Mutations in a minibinder against ribosomal protein bS20

The surface that the binder covers on small ribosomal subunit protein bS20, from Bacteria candidate phyla, has two parts. One is the N-terminal helix, with exposed isoleucines among lysines and arginines. The other is a loop nearer the C-terminus, together with the strongly basic helix that follows it.

Target sequence: MPIIKSAIKRAKQNEVRRKQLLPYRTTMKTMIRRIVDLTKAGKQDEAAKHLAETFKAIDTAAKKNIIHPKNAARKKARVARLVANTQ

Starting binder, 85 residues: PPHLSEKDLEEIFDEAFLILEAYVKANPDLSDDEILAEISRIFSAVQAGMEKYLGEPIDPPIEDFMDQAWLAFQQLMIERGYMSQ

In silico complex, binder last:
Amino acid sequence: MPIIKSAIKRAKQNEVRRKQLLPYRTTMKTMIRRIVDLTKAGKQDEAAKHLAETFKAIDTAAKKNIIHPKNAARKKARVARLVANTQ
Amino acid sequence: PPHLSEKDLEEIFDEAFLILEAYVKANPDLSDDEILAEISRIFSAVQAGMEKYLGEPIDPPIEDFMDQAWLAFQQLMIERGYMSQ
Repeated sequence: MPIIKSAIKRAKQNEVRRKQLLPYRTTMKTMIRRIVDLTKAGKQDEAAKHLAETFKAIDTAAKKNIIHPKNAARKKARVARLVANTQ
Repeated sequence: PPHLSEKDLEEIFDEAFLILEAYVKANPDLSDDEILAEISRIFSAVQAGMEKYLGEPIDPPIEDFMDQAWLAFQQLMIERGYMSQ
């Protein structure tokens, strides 16, 4: 019974919620991407300067019910590990 | 080695939604925040079960699916009249 597959599509097409949530989702994704890009370039010290605002963006997305709180915790743990990794 | 395909994830979260819907039908006066709390409880339980099956933490593709399912569960609750938009 395909309940969730079709609901995923309809959730993306819900214009009212899409407009309400998009700024927060976009901000979270942009902040995470910046950490990923900086750490890939070996600039962990520079990425660390953005860690706090990245955490705030992730937490805001969870507060707005864009992502599950446990997934927010996982995203924060991932960006923290990237910043700590000096390879 | 154990893995979870997108079809496996769809089946897992279809069953999870039936659990949510049974709960909200049994409790017709739940607020939006109470429904969101129950979705969160169910998602935590599903994640724990998947991690037990996989023997490792969920990976980014599964996390991405869960992010989509999280919004989809809210969409279903709105469509079925349990949550406000």

Binder helix 1 lies against target I3 and I4, helix 2 faces the target loop at N65 and H68, and helix 3 spans both parts of the site. All structures and binding effects described here are computed, and none is measured. Each mutant is built from and compared with the parent sequence, meaning the best design up to that point. Mutations always refer to the binder.

Mutant 1. L36→N, Q68→V and E79→Y together are expected to lower affinity for the target sharply. In the parent, binder L36 rests against target N65, Q68 lies on target I8 and hydrogen-bonds to K12, and E79 forms a salt bridge with target R10. Valine cannot make that hydrogen bond, nor tyrosine that salt bridge. The mutant has no reliable bound arrangement, and no single mutation can be blamed.

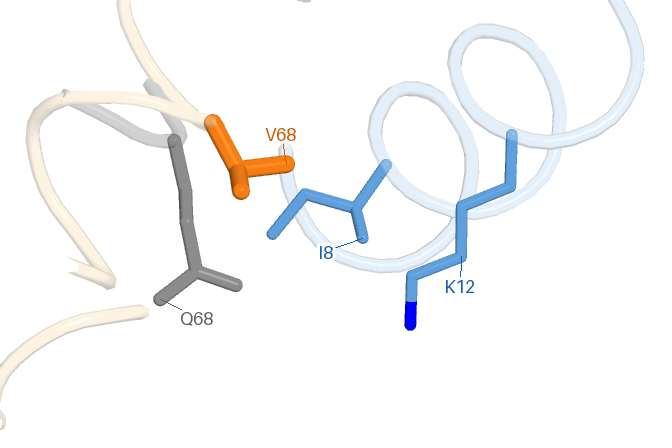
Q68→V beside target I8 and K12, with the old side chain in gray, the new one in orange and target residues in blue. Only one of the repeated predictions is pictured each time, with dashes for its possible hydrogen bonds; the description keeps to bonds found in a majority of the models.

Mutant 2. In simulations of the complex, the D14→F, L36→K, Q47→S variant binds far less favorably than the parent and finds no dependable placement. Binder D14 normally hydrogen-bonds to the backbone of target I3 and I4, capping the start of that helix as a phenyl ring cannot. K36 adds positive charge near a basic target, while Q47 had only grazed target K70, N71 and R74. Their separate effects are unresolved.

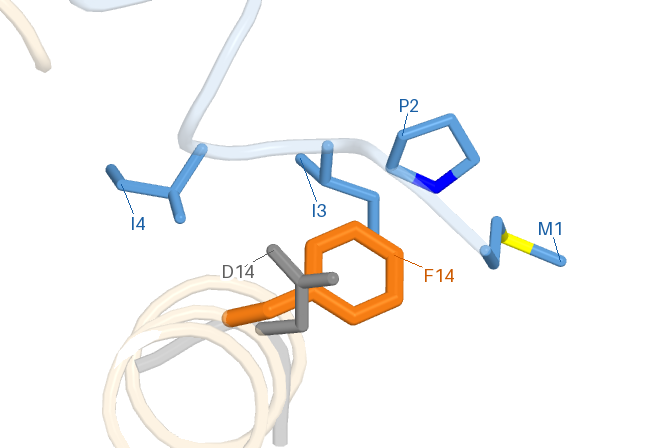
D14→F near target M1, P2, I3 and I4, with the variant laid onto the parent's pose.

Mutant 3. For S44→D with D67→E, the prediction is better binding. Binder S44 hardly reaches the target, whereas D44 hydrogen-bonds to target H68 and forms a salt bridge with K70. E67 still touches target I67 but lacks the aspartate's links to N71 and K75. The new contacts point to D44 as the source of the gain, although the pair is not separated here. Both mutations enter the parent sequence.

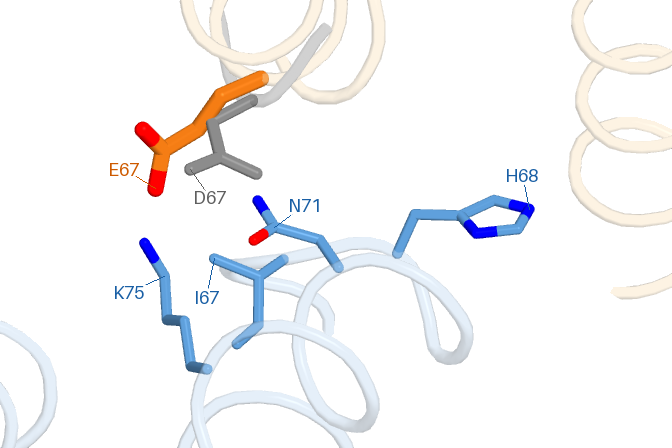
D67→E with target I67, H68, N71 and K75.

Mutant 4. With W70→M in place, the binder is predicted to fall far short of the parent. Binder W70 lies across target I67, H68 and P69 and hydrogen-bonds to the backbone of N65. Methionine offers neither a flat ring nor a side-chain hydrogen-bond donor, which plausibly explains why this one mutation leaves the binder without a well-defined position.

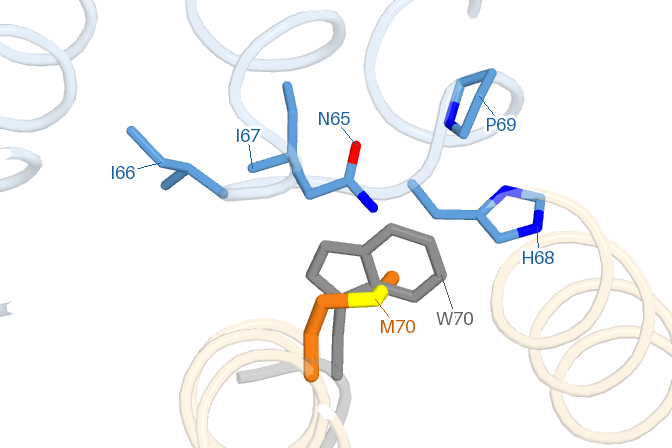
W70→M at the target segment from N65 to P69.

Mutant 5. F43→G is expected to weaken binding greatly, and the complex can no longer be modelled with confidence. Binder F43, in helix 2, presses against target H68. Glycine removes that ring contact and tends to destabilize helices, so the loss may involve the binder's own fold as well as the interface.

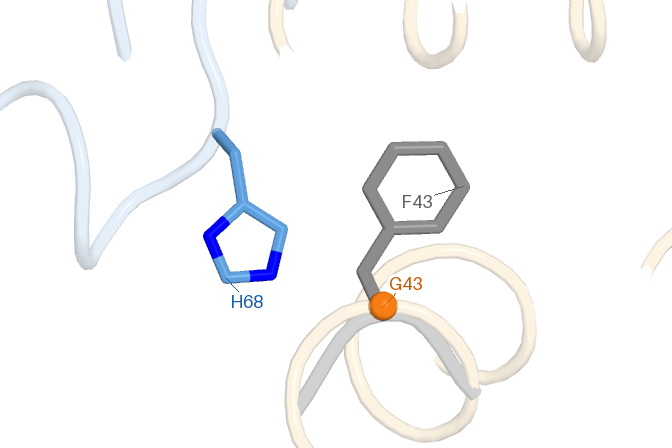
F43→G opposite target H68, with the variant laid onto the parent's pose.

Mutant 6. The F43→L, A72→I variant binds much less favorably than the parent in simulations, again without a settled pose. Leucine keeps position 43 hydrophobic but gives up the aromatic ring next to target H68. Binder A72 nestles among target I4, A7 and I8, where a branched isoleucine may not fit. Either mutation could be responsible.

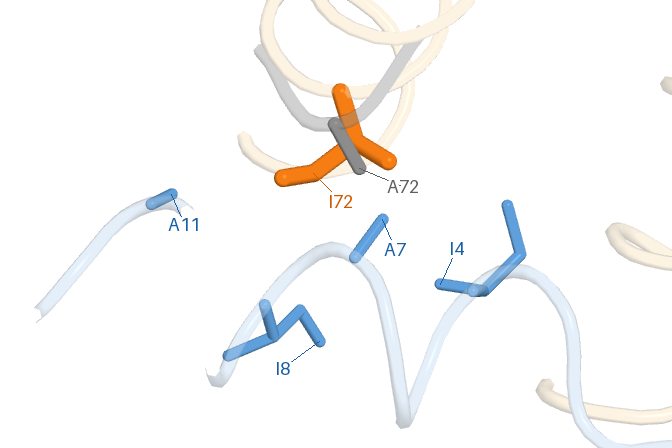
A72→I among target I4, A7, I8 and A11.

Mutant 7. For Q74→M, much worse binding is likely. Binder Q74 ties the two parts of the site together, hydrogen-bonding to target R17 and to the backbone of N65. Methionine is similar in length but lacks the amide. No credible complex emerges, which suggests that this position needs polar bonding as well as bulk.

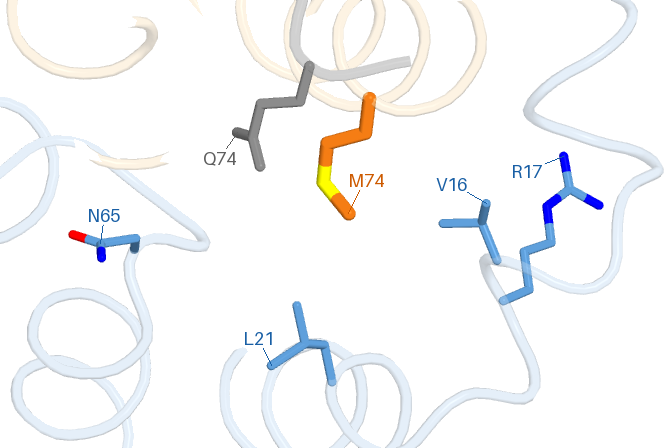
Q74→M with target V16, R17, L21 and N65.

Mutant 8. Carrying W70→T and Q85→A, the binder is predicted to underperform the parent by a wide margin, with its placement uncertain. Threonine is too small to cover the target loop as W70 does. Alanine cannot reproduce the hydrogen bond from the binder's terminal Q85 to target N14, and has less reach toward V16. Given mutant 4, losing the tryptophan may be explanation enough.

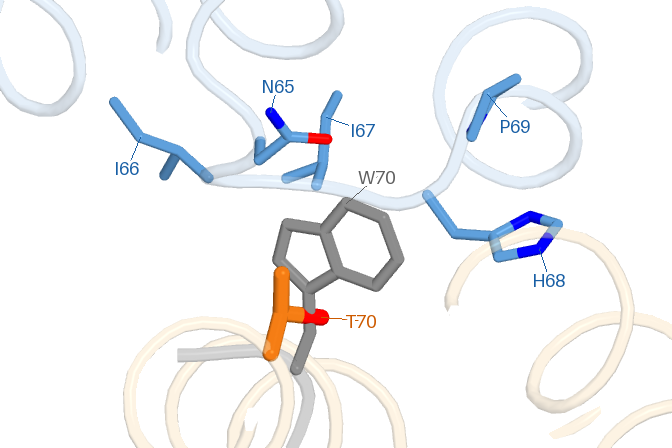
W70→T facing target N65, I66, I67, H68 and P69.

Mutant 9. D14→K, Q47→F and L71→F together are expected to leave affinity about intact. Binder K14 touches target I3 but drops the backbone hydrogen bonds, which binder E10 takes over. F47 trades a hydrogen bond to target R74 for packing against H68, K70, N71 and R74. F71 moves from target I66 to A11, R17 and L21. Binder F17 and L18 leave target I3, and D44 loses its bond to H68. Gains and losses appear to cancel, and the parent is kept.

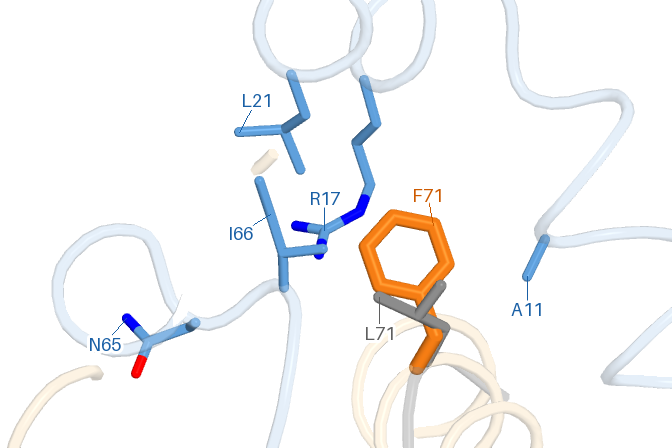
L71→F with target A11, R17, L21, N65 and I66.

Mutant 10. In simulations, the I39→M, Q47→R, L71→V variant binds far less favorably than the parent and has no trustworthy pose. Binder I39 has no lasting target contact. Arginine at 47 replaces a hydrogen-bond partner of target R74 with a like charge, and valine at 71 may be too short to reach target I66. Both are plausible causes, but neither is isolated.

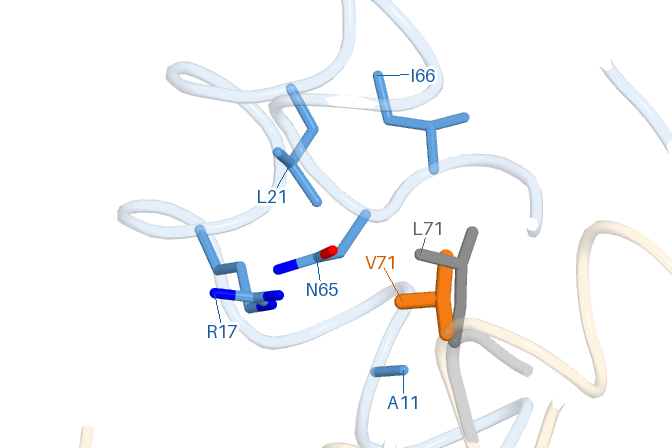
L71→V with target A11, R17, L21, N65 and I66.

Mutant 11. For E11→R, Q47→L and P60→E, the prediction is much better binding. Binder L47 exchanges the glutamine's hydrogen bond to target R74 for packing on K70 and R74, whose long aliphatic stems can suit a hydrophobic partner. Positions 11 and 60 make no persistent target contact before or after, though E60 adds negative charge and may alter the start of helix 3. The contacts only partly account for so large a gain. All three mutations are carried forward.

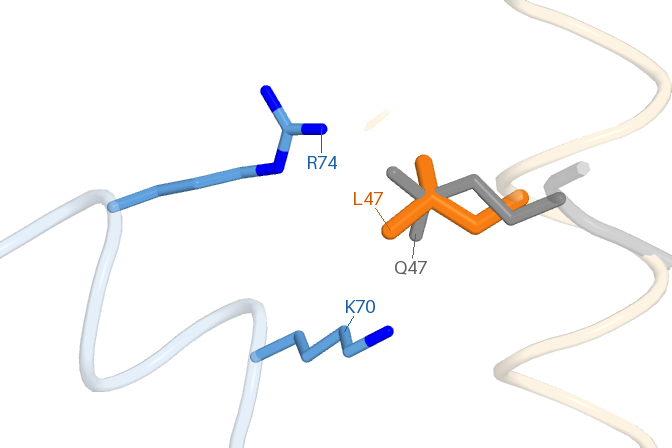
Q47→L beside target K70 and R74.

Mutant 12. With D14→E, E63→D and I78→M, the binder is predicted to underperform the parent. Binder E14 keeps the backbone hydrogen bond to target I3 and touches P2, but loses the bond to I4. D63 swaps a salt bridge with target R78 for one with R74 and bonds to N71, while M78 lies on target R17 as isoleucine did. Binder E10, L18 and D44 also lose contacts. A poorer helix cap may contribute, and the parent stands.

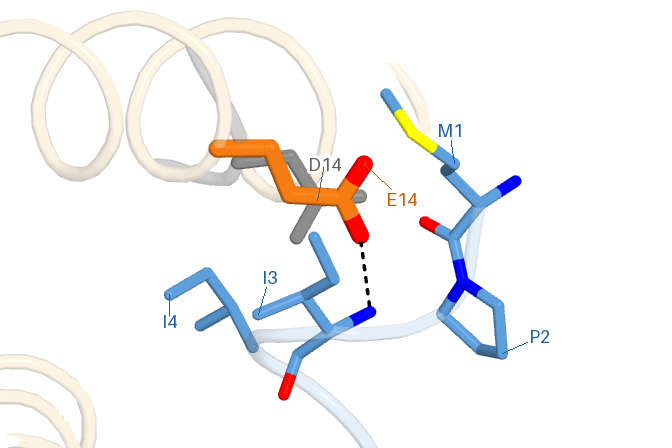
D14→E near target M1, P2, I3 and I4.

Mutant 13. F65→L, Q75→P and L76→R are expected to lower affinity greatly. The binder shifts on the target, and its L65 meets target I4 in place of I8. P75 retains contact with target R10 but loses A11 and the hydrogen bond to N14, and proline probably distorts helix 3. R76 leaves target A7 and bonds to S6 and the M1 backbone. New salt bridges from binder E60 and E63 apparently fail to offset these changes and the loosened hold of F13 and D14.

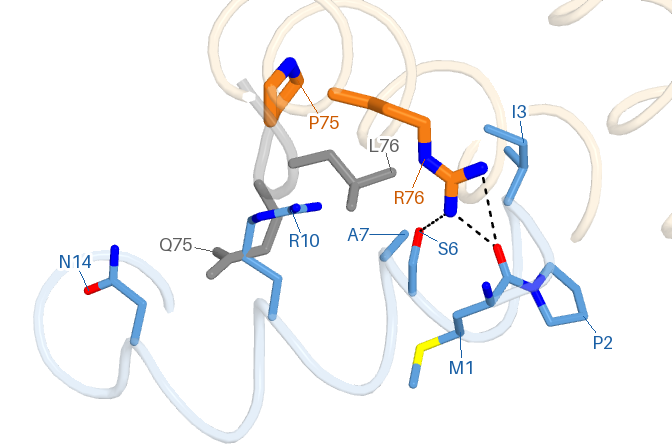
L76→R and Q75→P with target M1, P2, I3, S6, A7, R10 and N14.

Mutant 14. The modelled W70→H variant binds less favorably than the parent. Histidine preserves the hydrogen bond to the target N65 backbone and most of the loop packing, but misses I66. Binder S40 loses a hydrogen bond to target H68 and D44 its salt bridge to K70, while E63 and E67 pick up N71. The penalty is milder than with methionine or the threonine-containing mutant, suggesting that a smaller ring with a donor partly replaces tryptophan.

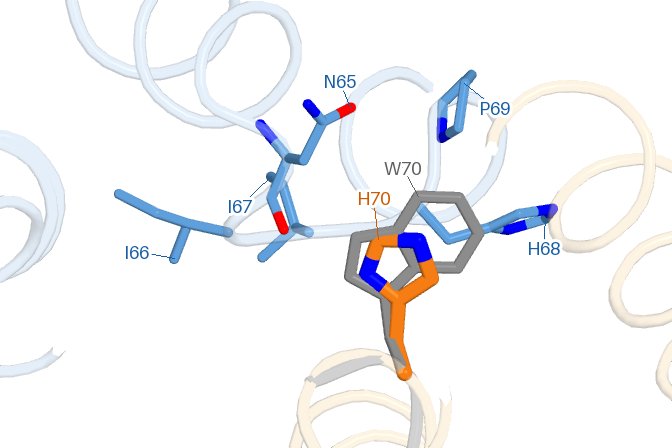
W70→H at target N65, I66, I67, H68 and P69.

Mutant 15. For E67→D, better binding is likely. The restored aspartate keeps the salt bridge with target K75 and exchanges contact with I67 for a hydrogen bond to N71. Binder E63 also settles against target N71 and R74. The shorter acid seems to fit this spot better, supporting the inference that D44 drove the gain in mutant 3. This mutant becomes the parent sequence.

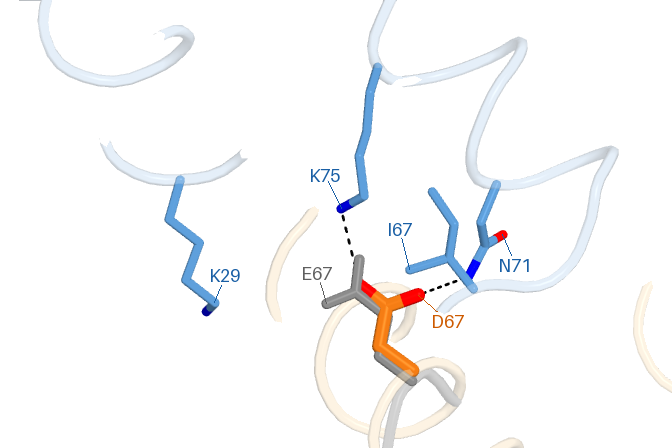
E67→D with target K29, I67, N71 and K75.

Mutant 16. With F65→V and L76→V, the binder is predicted to do far worse than the parent. Binder V65 no longer holds target I8, and V76 only brushes A7 and R10, where leucine had covered I3 and A7. Binder E10 and A69 lose target I4, and Q68 loses its bond to K12. The two valines appear too short to maintain packing along the target's N-terminal helix.

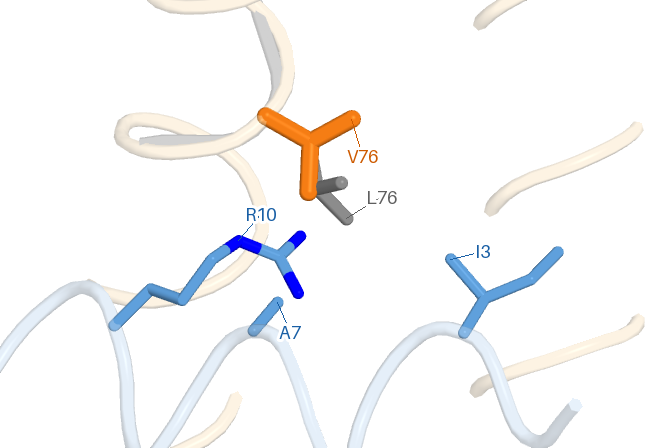
L76→V near target I3, A7 and R10.

Mutant 17. D67→E with Q75→D is expected to reduce affinity sharply. Binder E67 keeps target K75 and reaches K29 and I67, but gives up the hydrogen bond to N71, as does the E63 backbone. D75 abandons target R10, A11 and N14 for a salt bridge with R18. Mutant 15 already disfavors E67, and the larger loss here suggests an added cost from D75, despite the new charge pairs.

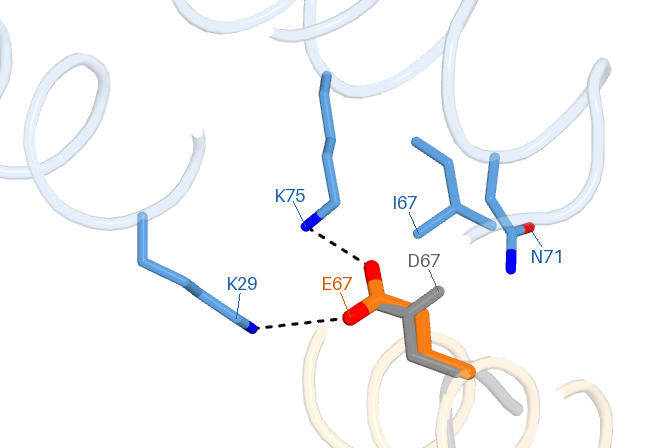
D67→E with target K29, I67, N71 and K75.

Mutant 18. In simulations, the F17→W, G49→A variant binds about as favorably as the parent. Binder W17 rests on target I3 as phenylalanine does, so the larger ring gains no new partner. Position 49, in helix 2, has no regular target contact with either residue. Neither mutation is carried forward.

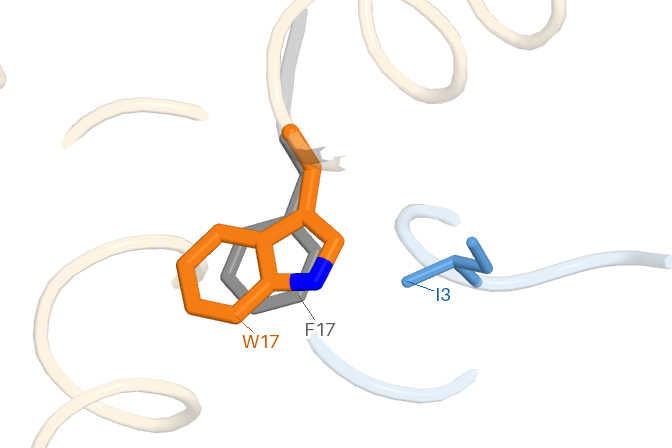
F17→W against target I3.

Mutant 19. For I58→A, the prediction is much worse binding. Binder I58, in the loop before helix 3, packs against target R74, which alanine scarcely reaches. The nearby salt bridge between binder E60 and target R78, present in the current parent, also disappears, although D67 and W70 gain contacts with target I67 and P69. The isoleucine probably both supports the arginine and positions this stretch of the binder.

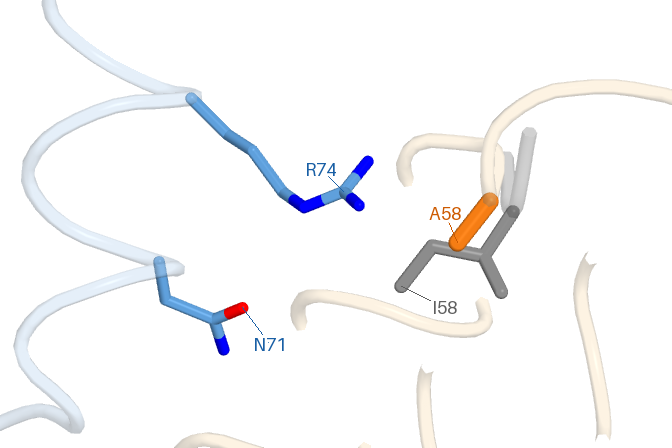
I58→A near target N71 and R74.

The best design overall is mutant 15, which differs from the start by E11→R, S44→D, Q47→L and P60→E. It is predicted to bind far better than the starting binder, with a confidently modelled interface.

Final sequence: PPHLSEKDLERIFDEAFLILEAYVKANPDLSDDEILAEISRIFDAVLAGMEKYLGEPIDEPIEDFMDQAWLAFQQLMIERGYMSQ

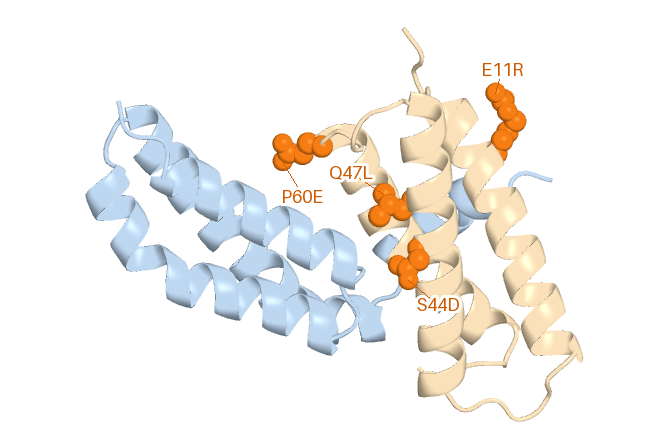
The final complex, with the target in pale blue, the binder in pale orange and side chains that differ from the start as orange spheres.

The predictions favor a binder that grips both parts of the site. At the target's N65 to H68 loop, the clearest preferences come from single mutations: tryptophan at binder position 70, phenylalanine over glycine at 43, and a glutamine at 74 that links target N65 and R17. Along the target's basic helix, they favor isoleucine at 58 against R74 and aspartate over glutamate at 67, facing N71 and K75. Binder D44 and L47 near target K70, and E60 and E63 near R78, complete this face, though their individual contributions are not isolated.

On the target's N-terminal helix, the evidence comes from combined mutations. It favors sizeable hydrophobic residues at binder positions 65 and 76, a small one at 72, glutamine at 75, and an acid such as D14 to cap the backbone of target I3 and I4. Binder positions 17 and 49 appear tolerant of the mutations tried. The predictions disfavor shrinking the hydrophobic contact residues, placing glycine or proline at interface positions within helices, and giving up well-placed hydrogen bonds or packing simply to add salt bridges.